# Side-chain edits in a nanobody against a STAS domain protein

Our target was a STAS domain-containing protein from Nitrospiria.

Target sequence: MQWGLQILPDAVVVRIFGLPDHSLGEMFEKATERAMSLENRKVLVDFSDVESIGPMGLTFCAYGLYHLQGLGIPVALIQPPASLLPILSMHGMKEFPVVFNHECDARTLN

Starting nanobody, numbered sequentially along the chain: EVQLVESGGRLVRTGGSLRLSCAASGSTSSIKLMGWFRQAPGKEREVVALIIVKDGATWHADFVKGRFTISRDNAKNTVYLQMNSLKPEDTAVYYCAAVGFGEFHFYWGQGTQVTVSS

Predicted starting complex, target first:
Amino acid sequence: MQWGLQILPDAVVVRIFGLPDHSLGEMFEKATERAMSLENRKVLVDFSDVESIGPMGLTFCAYGLYHLQGLGIPVALIQPPASLLPILSMHGMKEFPVVFNHECDARTLN
Amino acid sequence: EVQLVESGGRLVRTGGSLRLSCAASGSTSSIKLMGWFRQAPGKEREVVALIIVKDGATWHADFVKGRFTISRDNAKNTVYLQMNSLKPEDTAVYYCAAVGFGEFHFYWGQGTQVTVSS
């Protein structure tokens, strides 16, 4: 897996390439750090170049998304693989991440 | 390093119940999430249930919802899987797992065999 951050005035965009792995841990920590410095504090996670997610990647996403929600940081997912969607119903999650097909729509997240 | 030890797997009849345990030891302060996975012969390992260490938030796979419940004893660094209404298709080796974010490692137990007879 490779990943990168793009810092916008109103969002941190995380772009993921390849098969998600343990690198998601550092990815979510860095995205959280950068989002905390923003007035609107939102994170957009771009899966458009990810075809599948395995059990390990699913597990790291579960924690990372839960952590962002616990900090009150709105999260949008761009084109997540279908195998990720059930994790969004995790018990104790106050808000489900909103799913979008396009980054421009995801940037309207409040 | 974290070590995970599962226990409680055995042969049970269809419709029966079983409780699995997983004790974590070693450098456990970095563990943020624990869970149960399973692998039947010839199949890929799959996520059964997850629990967040900090506050006990849980997730269960759709194929076990209403039948299995993950829980944790914070004082003992131990997670459990209560398995009710067992079916032959639940037959698998069940693995405990933990995610440590300080080292970004995924830790596995040795597995415990669960066999459900008709």

All structures and outcomes here came from a prediction model, and real binding may differ.

## Trial 1

We began in the binder's CDR2 with glutamate in place of Trp59, a large predicted loss. The tryptophan had rested against the target's Pro86, Ile87 and Met90 and hydrogen-bonded to the Pro86 backbone. With glutamate, the binder could not be placed reliably. A charged group was probably a poor substitute for a broad ring on this nonpolar patch.

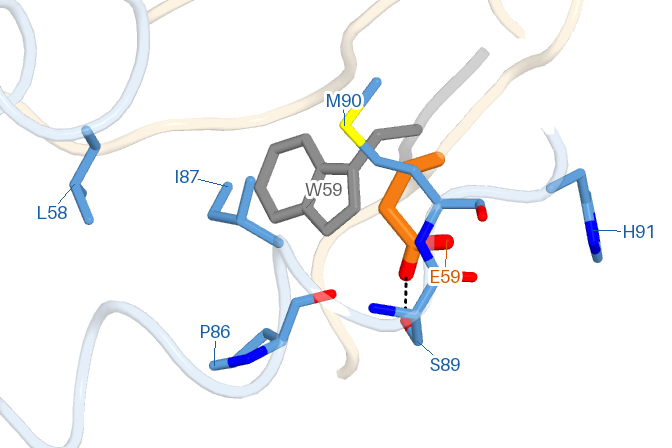
Glutamate (new, orange) in place of Trp59 (old, gray), with target residues including Pro86, Ile87 and Met90 in blue. Each close-up shows one of several predicted models, with close polar atoms joined by dashes; the description keeps to bonds found in a majority of the models.

## Trial 2

Isoleucine in place of Val99, in CDR3, was predicted to be helpful. Valine had reached only the target's Phe60, while isoleucine also reached Thr59, so its extra carbon may have filled spare room beside that helix. This became the running best.

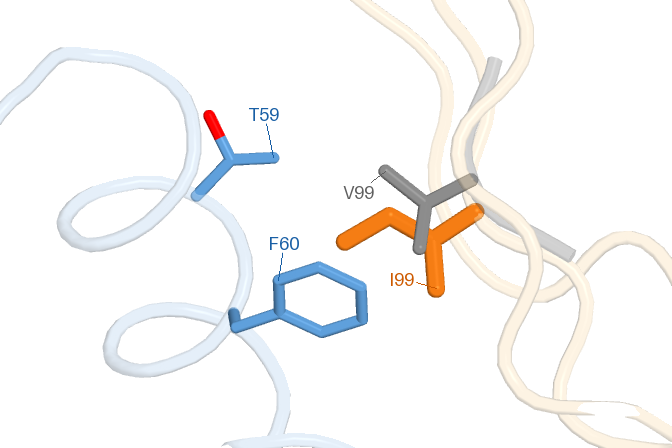
Isoleucine in place of Val99, beside target Thr59 and Phe60.

## Trial 3

Proline in place of Thr58 (CDR2), with valine in place of Phe106 (CDR3), was inferior by the score. Proline, which has no amide hydrogen, touched the target's His91 without threonine's backbone hydrogen bond. The smaller valine kept target Met56 and Phe60 but lost Thr59. Either edit could have been responsible.

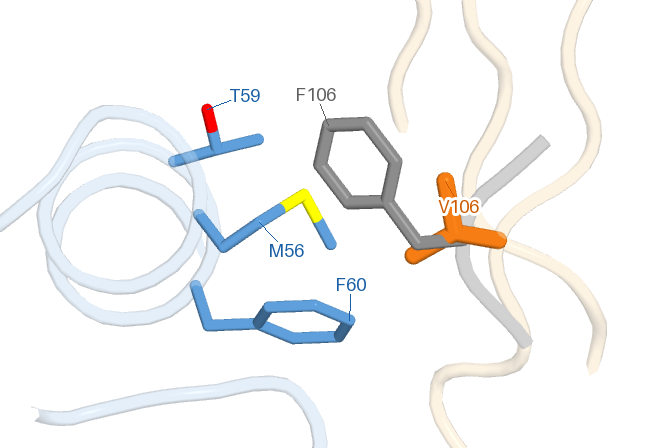
Valine in place of Phe106, near target Met56, Thr59 and Phe60.

## Trial 4

Next came alanine in place of His105 in CDR3, a predicted gain that was carried forward. Histidine had no consistent partner, and alanine only grazed the target's Phe60, so the contacts did not explain the result.

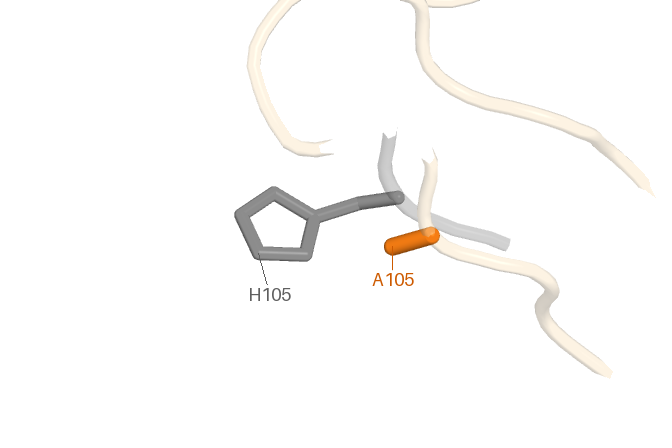
Alanine in place of His105, with no target residue close enough to draw.

## Trial 5

In the same loop, aspartate in place of Gly100 was predicted to stabilize the complex, and it joined the running best. Glycine had made no steady contact, and aspartate merely brushed target Phe60. Elsewhere, binder Leu33 gained target Ala62, while binder Phe106 lost Phe60. Replacing a flexible glycine may have steadied the loop.

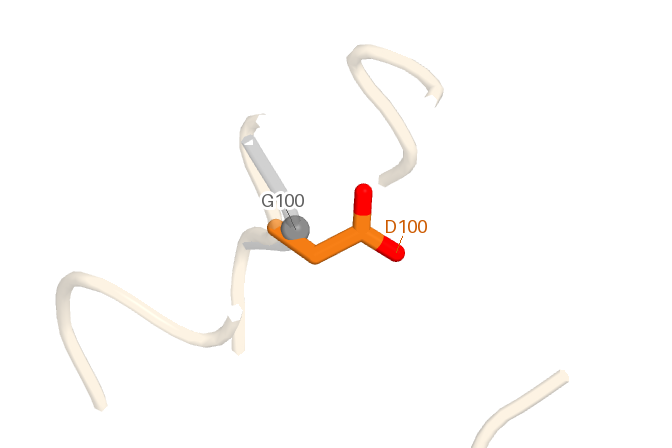
Aspartate in place of Gly100, with no target residue near enough to show.

## Trial 6

Glutamine in place of Phe101 and isoleucine in place of Phe106, both in CDR3, gave a large predicted loss. Position 101 kept target Tyr63 but gave up Gly25 and Phe60. Position 106 kept target Met56 and traded Pro55 and Thr59 for Phe60. The rings probably covered this surface better, though we could not separate their contributions.

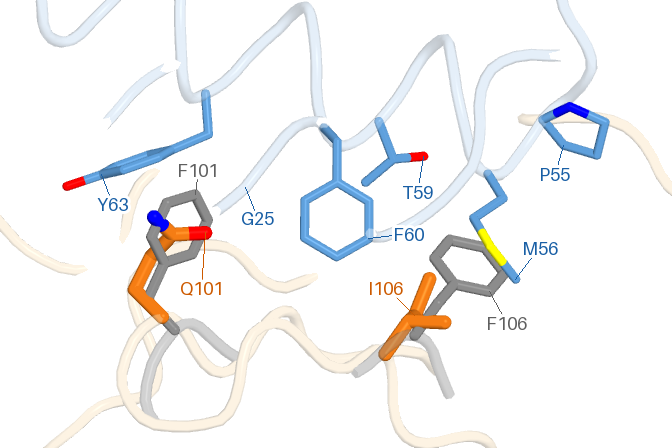
Glutamine in place of Phe101 and isoleucine in place of Phe106, near target Met56, Phe60 and Tyr63.

## Trial 7

Tyrosine in place of Trp59, with tryptophan in place of Phe106, was predicted to be very harmful. The old rings had lain against the target patches around Ile87 and Met56, respectively, and the variant had no dependable binding pose. Staying aromatic was not enough, suggesting that ring size or shape mattered at one or both sites.

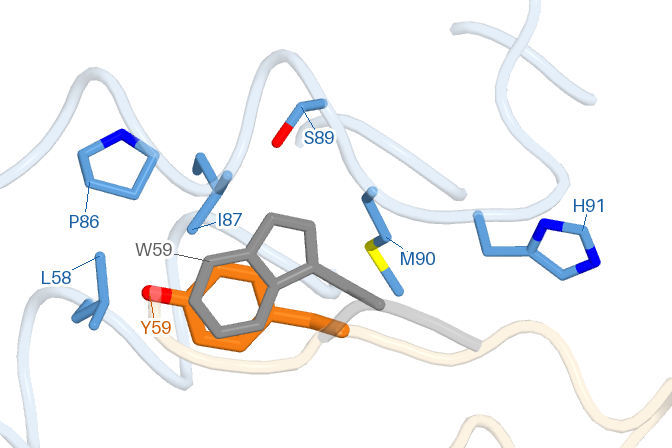
Tyrosine in place of Trp59, near target Pro86, Ile87 and Met90.

## Trial 8

With glutamine in place of Phe104, in CDR3, the design was far inferior by the score. The ring had stretched across the target's Gly25, Glu26 and Glu29, and glutamine lost Glu29. Glycine leaves a helix surface exposed, which a flat ring may cover better than a flexible chain.

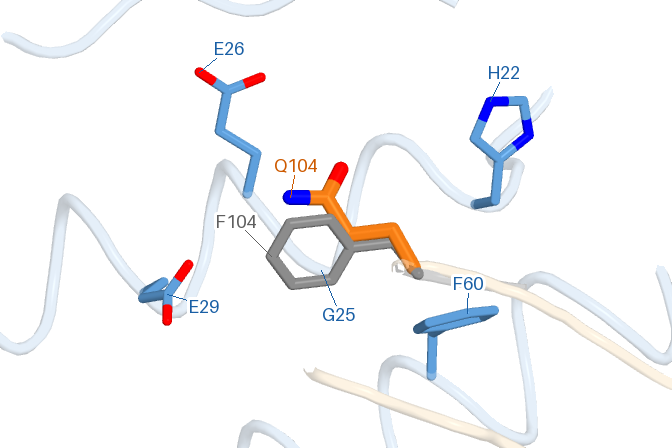
Glutamine in place of Phe104, beside target Gly25, Glu26 and Glu29.

## Trial 9

Tyrosine in place of Phe104 was predicted to be harmless. It preserved the ring's contacts and added a hydrogen bond to target Glu29, perhaps worth little more than the bonds to water it replaced. With no clear gain, the running best kept phenylalanine.

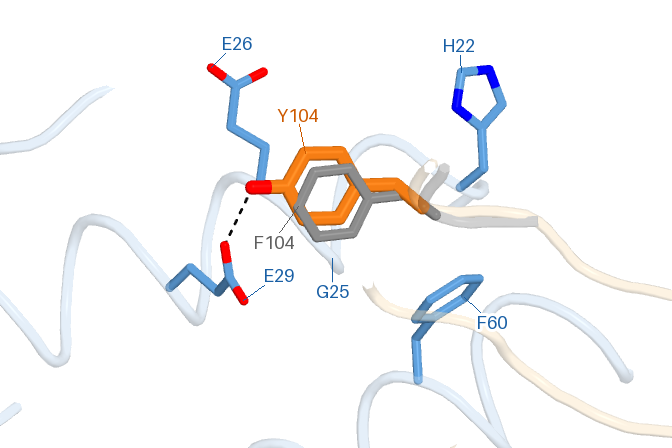
Tyrosine in place of Phe104, beside target Gly25, Glu26 and Glu29.

## Trial 10

Back in CDR2, leucine in place of Asp55 was predicted to destabilize the complex greatly. Aspartate had both touched and hydrogen-bonded to the target's Tyr66. Leucine still touched it, but a hydrocarbon cannot accept a hydrogen bond, and that was the likely cost.

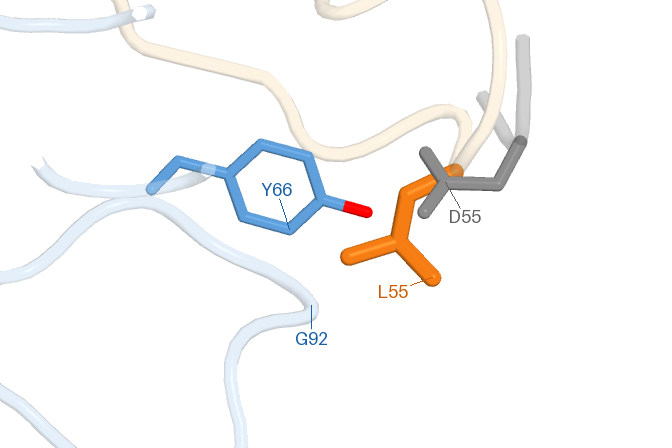
Leucine in place of Asp55, near target Tyr66 and Gly92.

## Trial 11

Histidine in place of Phe104 brought a predicted loss. It stayed against target Gly25 and Glu26, but exchanged close packing with Glu29 for a hydrogen bond. The loss was milder than with glutamine, consistent with a preference for a ring, ideally a six-membered one.

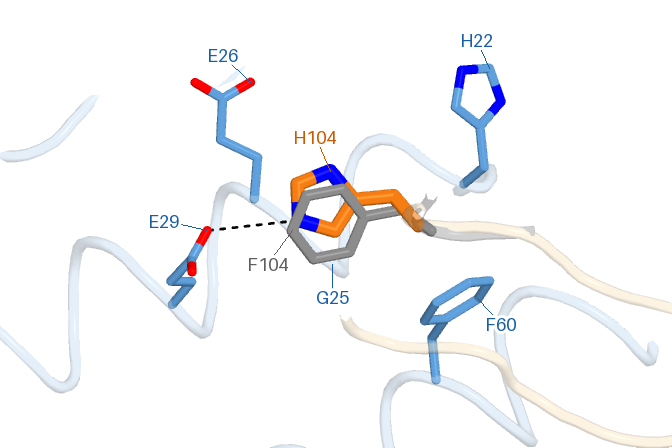
Histidine in place of Phe104, beside target Gly25, Glu26 and Glu29.

## Trial 12

Two CDR2 edits, phenylalanine in place of Ile52 and valine in place of Ala57, were together inferior by the score. Phenylalanine kept target Tyr63 and Tyr66 and added Ala62 and Met90, while valine met Tyr66 as alanine had. These broader contacts did not explain the loss or tell us which edit caused it.

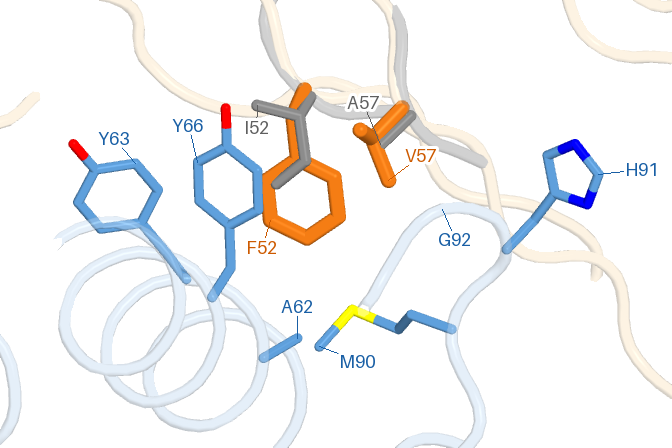
Phenylalanine in place of Ile52 and valine in place of Ala57, near target Ala62, Tyr63, Tyr66 and Met90.

## Trial 13

In CDR1, tyrosine in place of Lys32 produced a large predicted loss. Lysine had lain along the target's Tyr63, and with tyrosine the docking became uncertain. A rigid ring may not have fitted where a slender, flexible chain did.

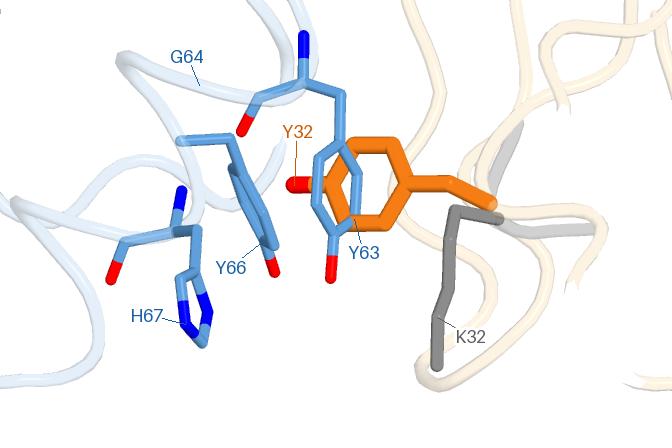
Tyrosine in place of Lys32, overlaid on the earlier pose near target Tyr63 and His67.

## Trial 14

One residue along, histidine in place of Leu33 was predicted to be very harmful. Leucine had nestled among target Thr59, Ala62 and Tyr63. No trustworthy pose emerged with histidine, whose polar ring probably suited this largely nonpolar spot poorly.

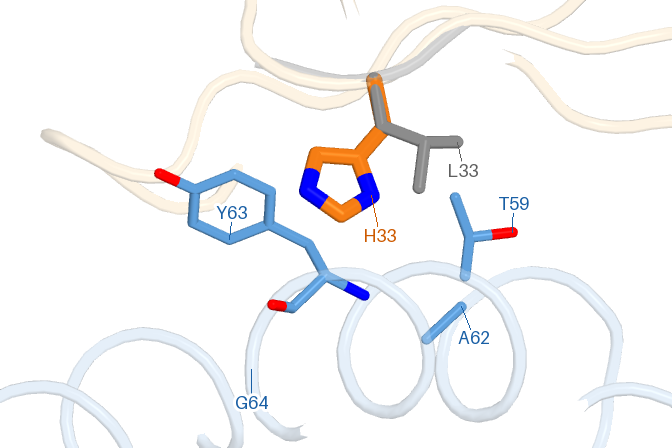
Histidine in place of Leu33, overlaid on the earlier pose near target Thr59, Ala62 and Tyr63.

## Trial 15

Leucine in place of Ile52, with alanine in place of Phe101, was far inferior by the score. Leucine kept target Tyr66 and swapped Tyr63 for Met90. Alanine lost target Gly25 and Phe60 and scarcely reached Tyr63. As in trial 6, removing the binder's Phe101 ring was a plausible cause, but neither trial isolated it.

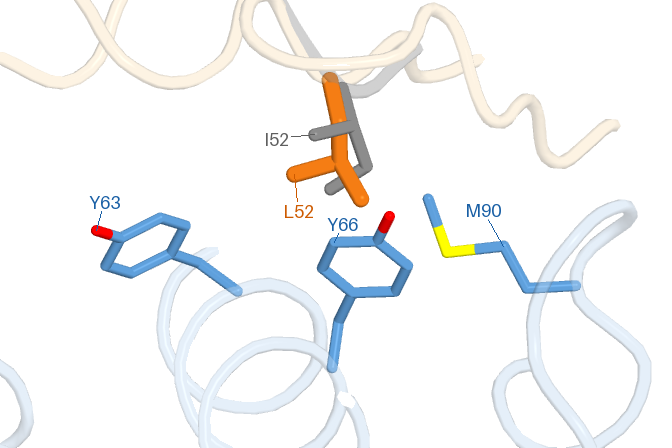
Leucine in place of Ile52, near target Tyr63, Tyr66 and Met90.

## Trial 16

Tyrosine in place of Phe106 was predicted to destabilize the complex greatly. The ring kept target Met56 and Thr59 but exchanged Pro55 for Phe60, and the binder's Leu33 and Ile99 lost target Ala62 and Tyr63, respectively. The added hydroxyl may have lacked room or a polar partner, disturbing the surrounding fit.

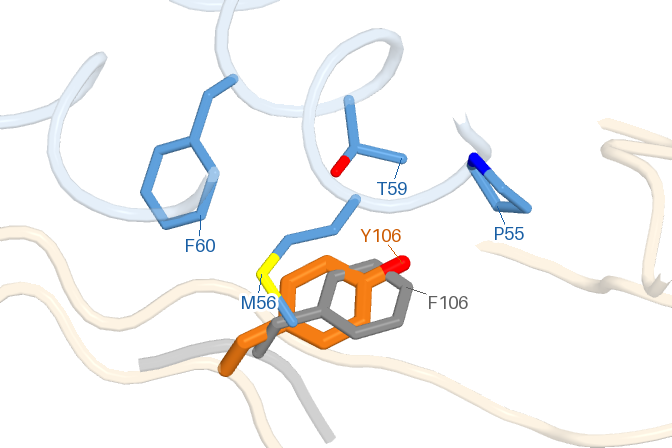
Tyrosine in place of Phe106, near target Pro55, Met56, Thr59 and Phe60.

## Trial 17

Isoleucine in place of Asp55 gave a large predicted loss. Like leucine, it touched target Tyr66 without the hydrogen bond, and binder Ala57 lost Tyr66 as well. Two similar results strengthened the case for a polar acceptor here.

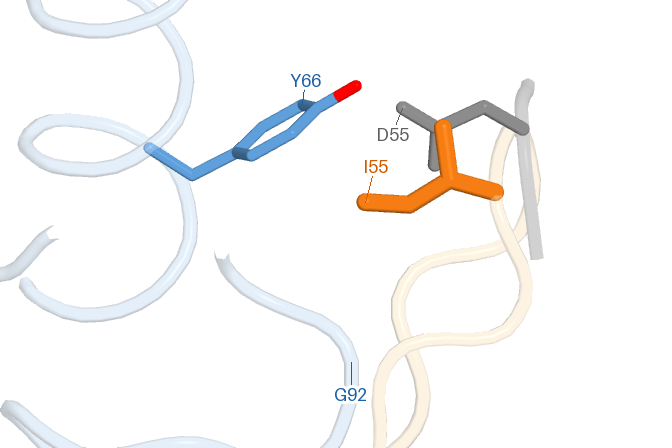
Isoleucine in place of Asp55, near target Tyr66 and Gly92.

## Trial 18

Phenylalanine in place of Ile52, with tyrosine in place of Phe104, was superior by the score and became the running best. Phenylalanine added target Ala62 to Tyr63 and Tyr66, and tyrosine again hydrogen-bonded to target Glu29. The binder's Val47 and Leu50 gained target Met90, while its Trp59 reached target Ala62 and lost the bond to Pro86.

Since the tyrosine alone had been neutral, Phe52 probably contributed, at least in this pairing. That cast suspicion on the valine in trial 12.

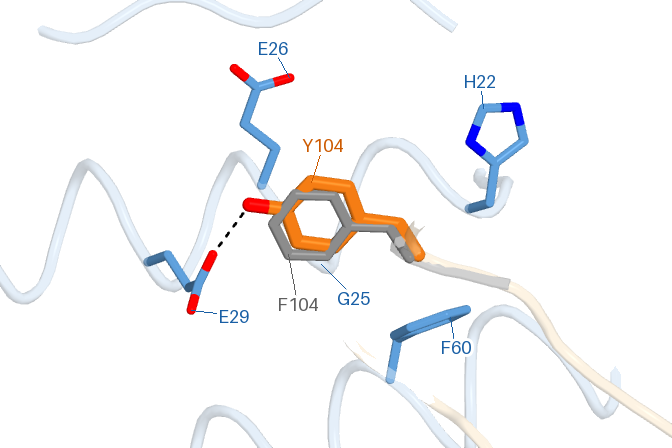
Tyrosine in place of Phe104, near target Gly25, Glu26 and Glu29.

## What this target wanted

The overall best came from trial 18, a large predicted gain over the start with a confidently modelled interface. It carried Phe52, Ile99, Asp100, Tyr104 and Ala105.

Final sequence: EVQLVESGGRLVRTGGSLRLSCAASGSTSSIKLMGWFRQAPGKEREVVALIFVKDGATWHADFVKGRFTISRDNAKNTVYLQMNSLKPEDTAVYYCAAIDFGEYAFYWGQGTQVTVSS

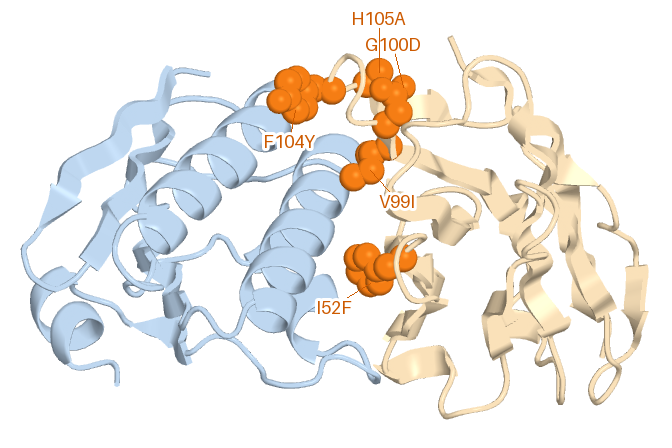
The final complex, with the target pale blue, the binder pale orange and side chains that differ from the start as orange spheres.

So what should we take away? Along the target's helical stretch from Pro55 to Tyr66, the predictions favored well-fitted nonpolar binder side chains: Leu33, Ile99, Phe106 and, judging from paired edits, Phe52 and Phe101. They also favored tryptophan at binder position 59, near target Met90, and phenylalanine or tyrosine at 104, over target Gly25.

Polar groups appeared to matter at particular sites, notably binder Asp55 with its hydrogen bond to target Tyr66. In the final model, the binder's framework His60 and Asp62 also hydrogen-bonded to target His91, though neither was tested. Binder Asp100 and Ala105 were favored despite little direct contact.

On the binder, the predictions argued against glutamate at 59, aliphatic residues at 55, tyrosine at 32 or 106, histidine at 33, and glutamine or histidine at 104. Even one hydroxyl depended on its surroundings: it was predicted to be harmless at 104 and very harmful at 106.